# Fitting a minibinder to a sulfurtransferase

The surface this binder covers is a pair of helices on a sulfurtransferase and the loop that joins them. It mixes aromatic rings, prolines and charged side chains. The binder, a 68-residue miniprotein, lays its second helix across this patch, with its first and fourth helices on either side.

Target sequence: MSKSITIEGREIPLDKEGYLRNLDDWSPAVAEYMATSEDIDLTEAHWEVLRLLQDFYRQFELSPAMRPLVKYVGQQLGADKGRSIYLMQLFPPSPARVASKIAGLPKPTNCL

Starting binder: QEEEEEEDIEELKDMSDEEKAQNIAIIVEDRHKKDPEKGKELFRKLEKKYGKNPSLKKVFRLLRKYLN

Modelled complex:
């Protein structure tokens, strides 16, 4: 059975784990819904990481696991942000999984 | 700079194929943004080392498009 949510009057299909089936359905309103379901209040710091992940996926069709995610954030946003503790503060309890879900990307393989 | 690149390459040896794909894309993109010719050199080095791995075929294809 397919799952869906209604965002701004549009029915948006999700997979059984609550991830978007189609990346093009993503919007800031969808991100806010996903963040609320994870008990996260999105700030500018969250948004910059989410956009970084979306850009990476659109280019390479990959959702990074935790170790690559930390490396990528450090390279693109600065070494002070490329730390596991920083990402854990933004996207608990599993930054790679949570950030990918809010960004509307597929679940990363081997989420830790 | 050369030491950093060699360290990145060395880290790949212990990664799963999925993590290898992610890290290869990450380090080549970073190198390319800083120095496009060096990015192409890194890509060729990694493709020579890992290009026979069928699990990595897609990331090398997408990187080739990105670099051109």
């Amino acid at each position: 059975m397919s799952k869906s949510i209604t965002i701004e009057g549009r029915e948006i299909p999700l997979d059984k784990e609550g991830y978007l089936r189609n990346l093009d359905d993503w919007s800031p309103a969808v991100a806010e819904y996903m963040a609320t379901s994870e008990d996260i209040d999105l700030t500018e710091a969250h948004w910059e990481v989410l956009r970084l992940l979306q850009d990476f996926y659109r280019q390479f069709e990959l959702s990074p696991a935790m170790r690559p995610l930390v490396k990528y954030v450090g390279q693109q946003l600065g070494a002070d942000k490329g730390r596991s503790i920083y990402l854990m503060q933004l996207f608990p309890p599993s930054p790679a999984r949570v950030a990918s879900k809010i960004a509307g990307l597929p679940k990363p393989t081997n989420c830790l | 700079q050369e030491e950093e690149e060699e360290e990145d390459i060395e880290e790949l040896k212990d990664m799963s194929d999925e993590e290898k794909a992610q890290n290869i894309a990450i380090i080549v993109e970073d190198r390319h943004k800083k120095d496009p010719e060096k990015g192409k050199e890194l890509f060729r080095k990694l493709e020579k080392k890992y290009g026979k791995n069928p699990s990595l075929k897609k990331v090398f294809r997408l990187l080739r498009k990105y670099l051109n």

All structures and binding effects here are computed, not measured. Each variant is made from the best design so far, called the template, and compared with it.

## The central helix and its neighbors

Tell me, does the binder's I26→V variant gain or lose affinity?

Result: It loses a great deal of predicted affinity. In the middle of helix 2, I26 rests against the target's F56, P68, K71 and Y72. Valine, a carbon shorter, no longer reaches P68, and the binder's E29 and K33 lose their hydrogen bonds to the target's Y72 and Q76. In this template, the smaller side chain seems to loosen the fit.

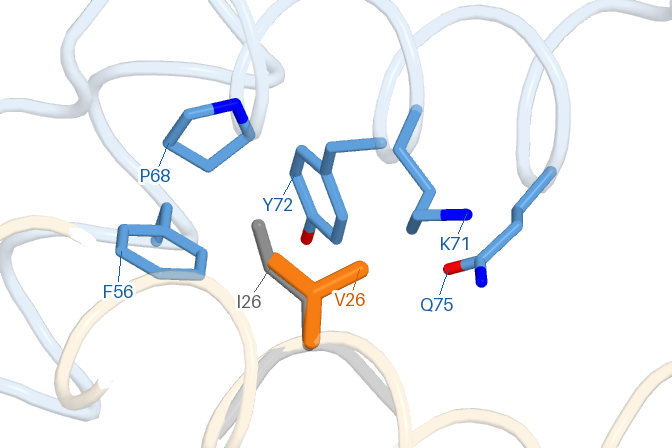
The binder's I26→V beside target F56, P68, K71, Y72 and Q75, with the old side chain gray, the new one orange and the target's residues blue. These views use one predicted model apiece and draw its polar contacts as dashes; the text goes by what most predictions agree on, which may be fewer bonds.

Is L62→A, on the binder's helix 4, bad news for binding?

Result: Yes, predicted binding weakens. Leucine lies against the target's F60 and E61, while alanine reaches only F60. The hydrogen bond from binder E29 to target Y72 also goes. A methyl group probably covers too little of this surface, and the template keeps its leucine.

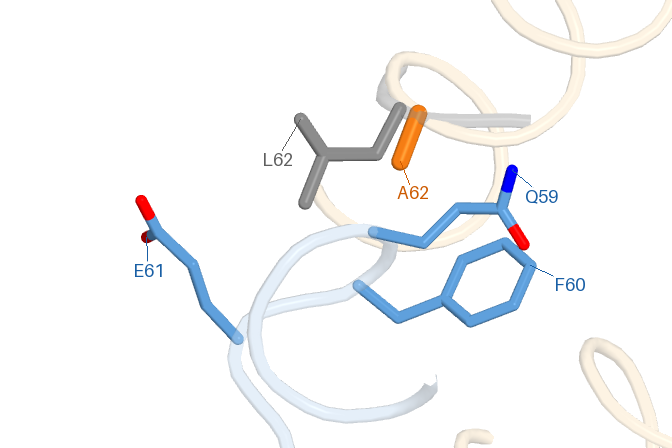
The binder's L62→A with target Q59, F60 and E61.

What would you expect from E29→W in the binder?

Result: Expect much weaker binding. The helix 2 glutamate leans on the target's F60 and hydrogen-bonds to Y72. With tryptophan, the complex can no longer be modelled with confidence, so there are no new contacts to read. The large, rigid ring may simply not fit.

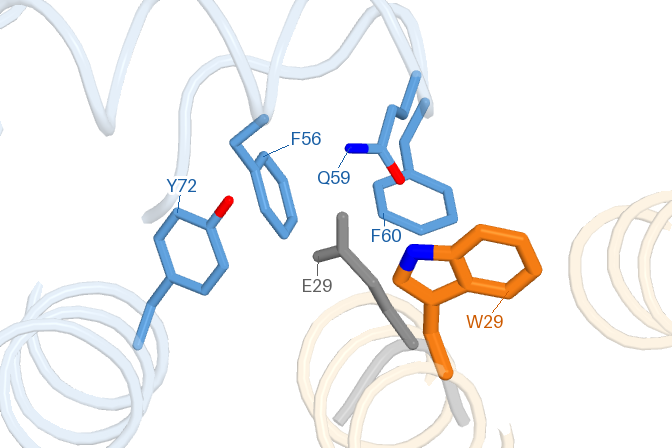
The binder's E29→W with target F56, Q59, F60 and Y72.

Would the binder edits N23→I, E29→D and K58→E together disrupt binding?

Result: Yes, binding is predicted to suffer. On helix 2, I23 adds the target's K71 to asparagine's contact with P68, while the shorter D29 keeps F60 but loses the bond to Y72. On helix 4, K58→E replaces a salt bridge to the target's E61 with a like charge that makes no lasting contact. That reversal is a plausible cause, but the edits cannot be separated.

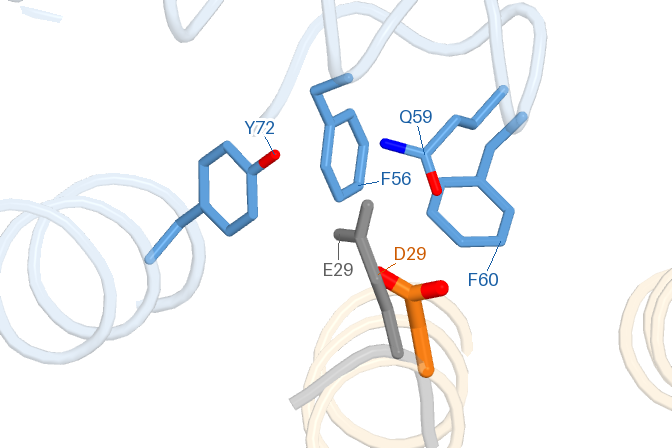
The binder's E29→D with target F56, Q59, F60 and Y72.

Does a binder carrying D8→M, A21→V and E29→F gain or lose affinity?

Result: Predicted affinity falls sharply. No reliable binding arrangement emerges. Methionine removes the charge behind a helix 1 salt bridge to the target's K71, valine enlarges a helix 2 residue that only grazed the target's L62, and phenylalanine puts a ring at 29. The ring recalls the tryptophan variant, though any of these edits could contribute.

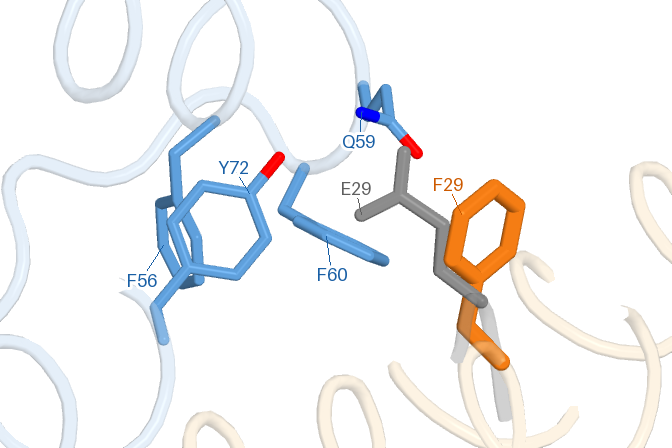
The binder's E29→F with target F56, Q59, F60 and Y72.

## Facing the aromatic rings

Is A25→D bad news for the binder?

Result: Yes, very bad news in the prediction. This helix 2 alanine sits against the target's F56 and F60, and with aspartate the binder finds no convincing placement. A carboxylate pressed against those rings would likely shed its water with no positive partner to compensate.

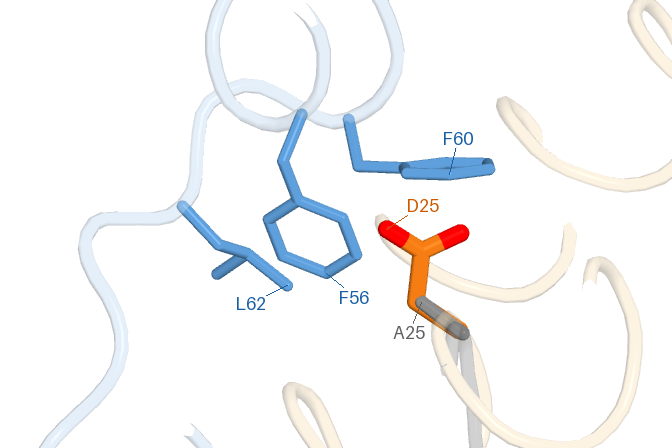
The binder's A25→D, laid onto the template's pose, with target F56, F60 and L62.

What would you expect if the binder took A21→T, E29→N and L62→F at once?

Result: Expect far weaker binding. T21 skims the target's L112 instead of its L62. N29 stays on target F60 but hydrogen-bonds to Q59 in place of Y72, and the binder's F62 keeps F60 while trading E61 for L112. Binder A25 loses target F56, even as binder D14 and E19 find target R67. The binder seems to shift, and no single edit can be blamed.

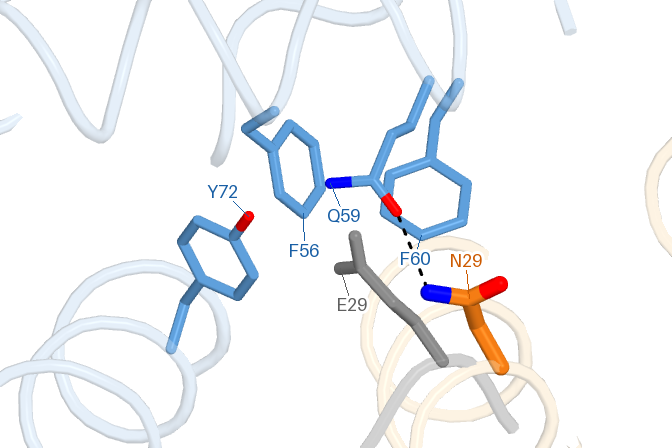
The binder's E29→N with target F56, Q59, F60 and Y72.

## Along the target's loop and P68

Would Q22→A in the binder disrupt binding?

Result: No, it enhances predicted binding. The helix 2 glutamine touches the target's L62, P64 and P68 and hydrogen-bonds to the backbone of S63 and A65. Alanine gives up those bonds and L62, keeps both prolines and gains F56. A small side chain may let the helix settle closer to this nonpolar patch. Binder E29 and K33 lose their hydrogen bonds too, so those appear dispensable. This variant becomes the template.

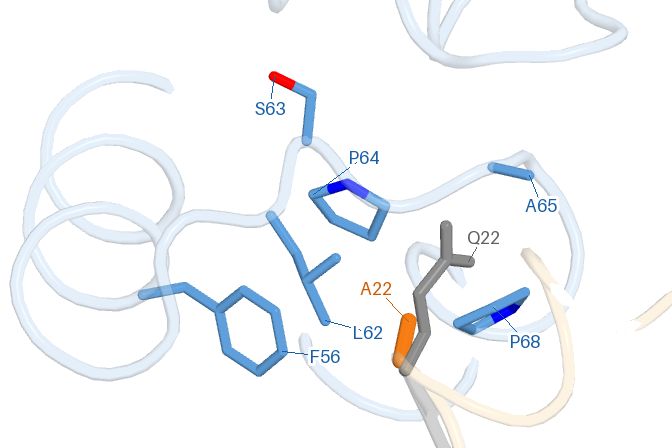
The binder's Q22→A with target F56, L62, S63, P64, A65 and P68.

Next door on the binder, does N23→D gain or lose affinity?

Result: It loses predicted affinity. In this template N23 lies against the target's K71, and aspartate keeps that contact and adds a salt bridge. The contacts alone don't explain the loss, although partly burying a charge may cost more than the bridge returns.

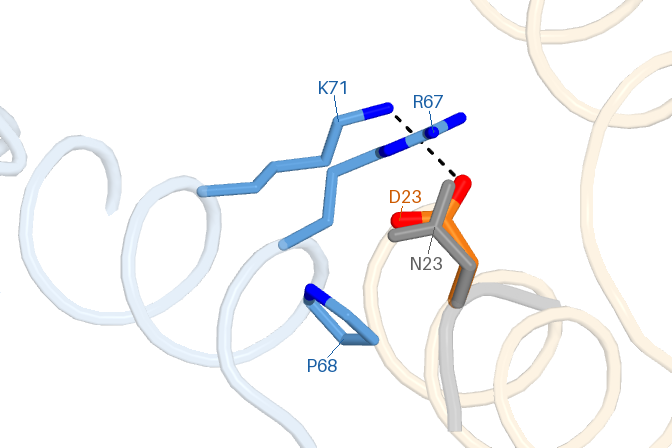
The binder's N23→D with target R67, P68 and K71.

Is N23→F, at the same binder position, bad news?

Result: No, the prediction brings good news. Phenylalanine keeps the target's K71 and also reaches P68. A flat ring suits a proline and the hydrocarbon stem of a lysine, which probably outweighs the contacts that binder E11 and I26 lose with K71. F23 joins A22 in the template.

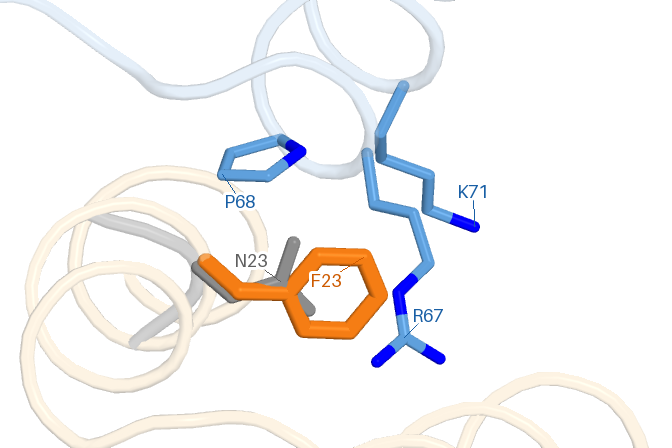
The binder's N23→F with target R67, P68 and K71.

## Beside the target's Y72 and Q75

What would you expect from I26→Y in the binder?

Result: Expect a large drop in binding. I26 now nestles among the target's F56, P68 and Y72, and with tyrosine there is no dependable model of the complex. The site is probably too tight for an aromatic ring.

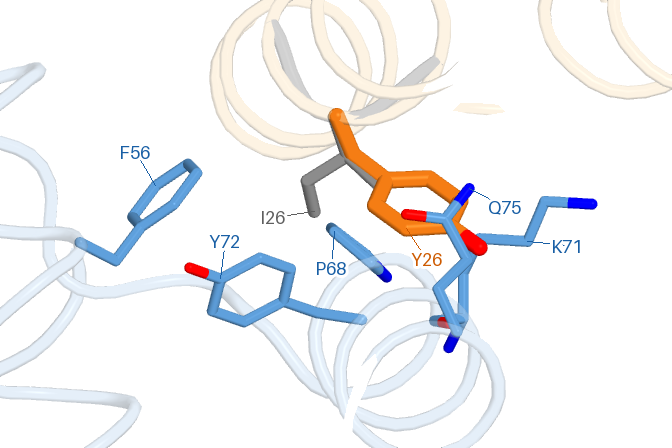
The binder's I26→Y, laid onto the template's pose, with target F56, P68, K71, Y72 and Q75.

Would the binder edits Q1→S, I26→V and D30→G together disrupt binding?

Result: No, predicted binding improves. Position 1, at the start of the chain, makes no stable contact before or after. V26 keeps the target's F56 and Y72, swaps P68 for K71 and forms a backbone hydrogen bond to Q75. G30 only brushes Q75, where aspartate rested, and binder F23 picks up target R67.

Valine alone lowered the starting design's predicted affinity, so context matters. Removing the side chain at 30 may let the helix approach more closely, but A22 and F23 are also new since then, and no edit can take the credit alone. All three enter the template.

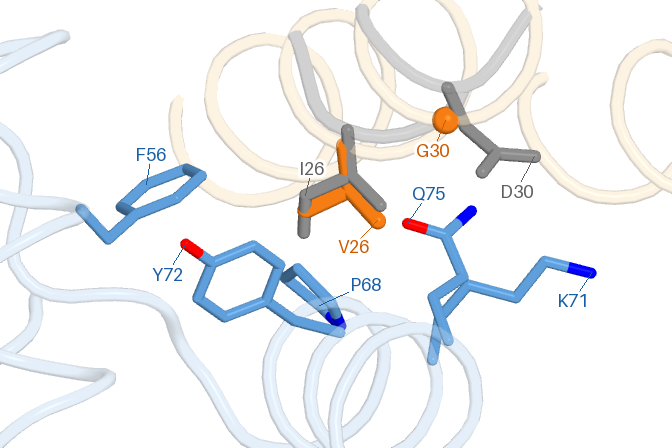
The binder's I26→V and D30→G with target F56, P68, K71, Y72 and Q75.

## Around the core

Does the binder's Y66→F variant gain or lose affinity?

Result: Neither; predicted affinity is about the same. In this template the helix 4 tyrosine only grazes the target's Q59, as does phenylalanine. The hydroxyl appears to add little, and the template stays as it is.

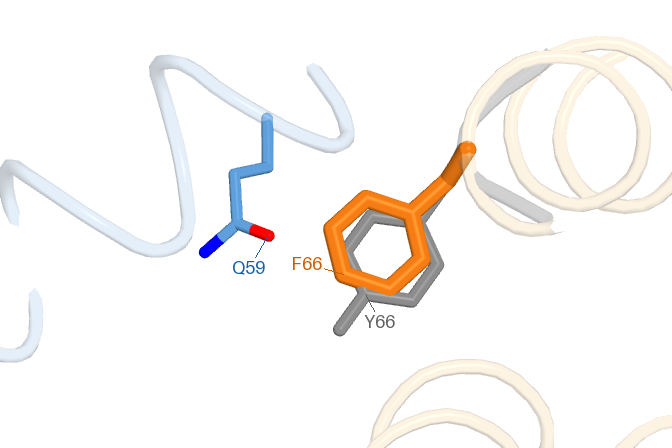
The binder's Y66→F with target Q59.

Is E29→I bad news for the binder?

Result: No, neither good nor bad in the prediction. E29 now hydrogen-bonds to the target's Q59 and leans on F60. Isoleucine loses the bond but keeps F60, while binder Y66 settles against target Q59 and F60, and binder E19 against target P68. The added packing may offset the loss. Position 29 seems not to need a charge, though the template keeps E29.

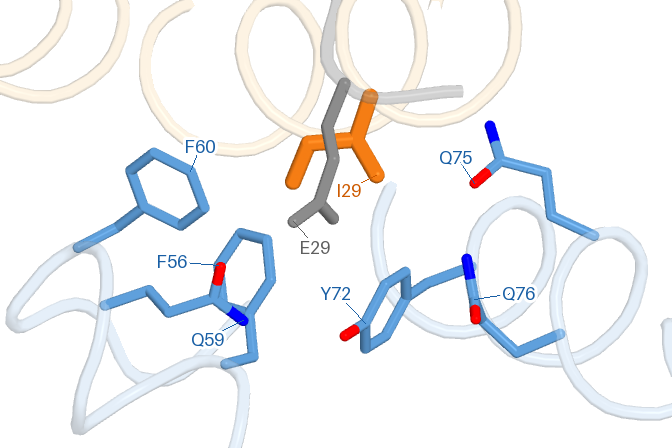
The binder's E29→I with target F56, Q59, F60, Y72, Q75 and Q76.

What would you expect from A22→R in the binder?

Result: Expect much weaker binding. Arginine keeps alanine's contacts with the target's F56, P64 and P68, adds L62 and A65, and hydrogen-bonds to the backbone of S63. The extra contacts don't account for the drop. As with glutamine, a long polar side chain may crowd a spot better suited to a methyl group. A22 stays.

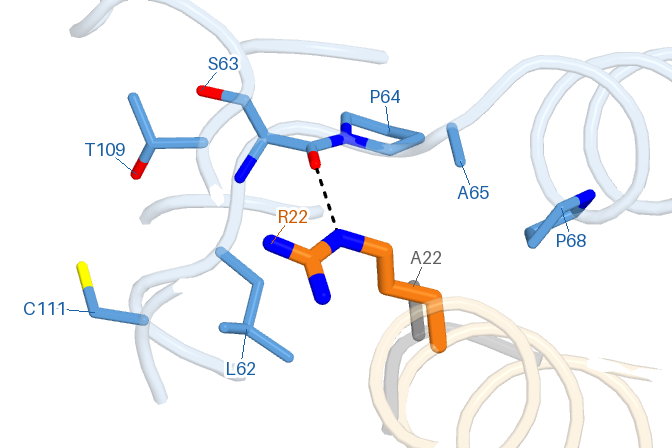
The binder's A22→R with target L62, S63, P64, A65, P68, T109 and C111.

Would K33→R in the binder disrupt binding?

Result: No, predicted binding looks essentially undisturbed. Near the end of helix 2, lysine and arginine both make only glancing contact with the target's Q76. Binder E29 loses its bond to target Q59, at no evident cost. The edit is not carried forward.

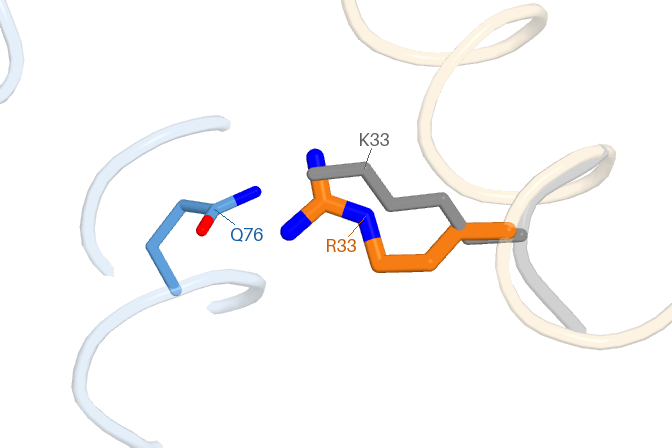
The binder's K33→R with target Q76.

## What this target wants

The best design carries Q1→S, Q22→A, N23→F, I26→V and D30→G. It is predicted to bind far better than the starting design, with a confidently modelled interface.

Final binder: SEEEEEEDIEELKDMSDEEKAAFIAVIVEGRHKKDPEKGKELFRKLEKKYGKNPSLKKVFRLLRKYLN

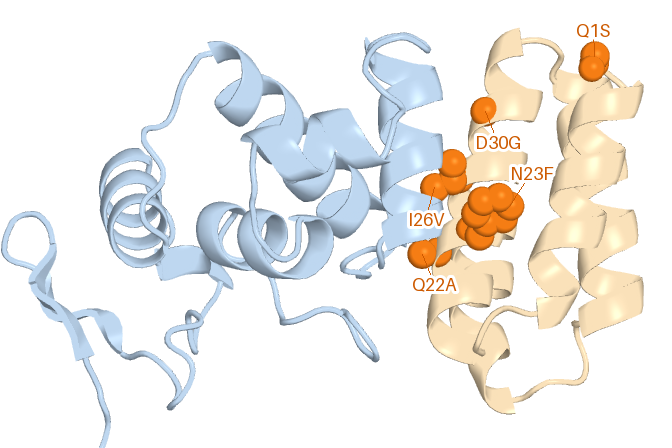
The final complex, with the target pale blue, the binder pale orange and the side chains that differ from the start as orange spheres.

The predictions favor a close, largely nonpolar fit along the binder's helix 2. They favor alanine at 22 and 25, facing the target's F56, F60 and prolines, and phenylalanine at 23, across its R67, P68 and K71. Position 26 suits a compact branched side chain: isoleucine at first, or valine in the company of A22, F23 and G30. At 29, glutamate and isoleucine serve about equally against target F60, which the binder's L62 and L63 also cover.

Around that core, the final model pairs opposite charges: binder E4 and D8 with target K71, binder E11, D14 and E19 with target R67, and binder K58 with target E61. None of these charges is tested alone. Binder positions 33 and 66 accept conservative swaps.

The predictions argue against long polar side chains at binder position 22, aspartate at 23 or 25, aromatic rings at 26 or 29, and trimming the binder's L62 to alanine. On this surface, a snug fit appears to matter more than an extra hydrogen bond or salt bridge.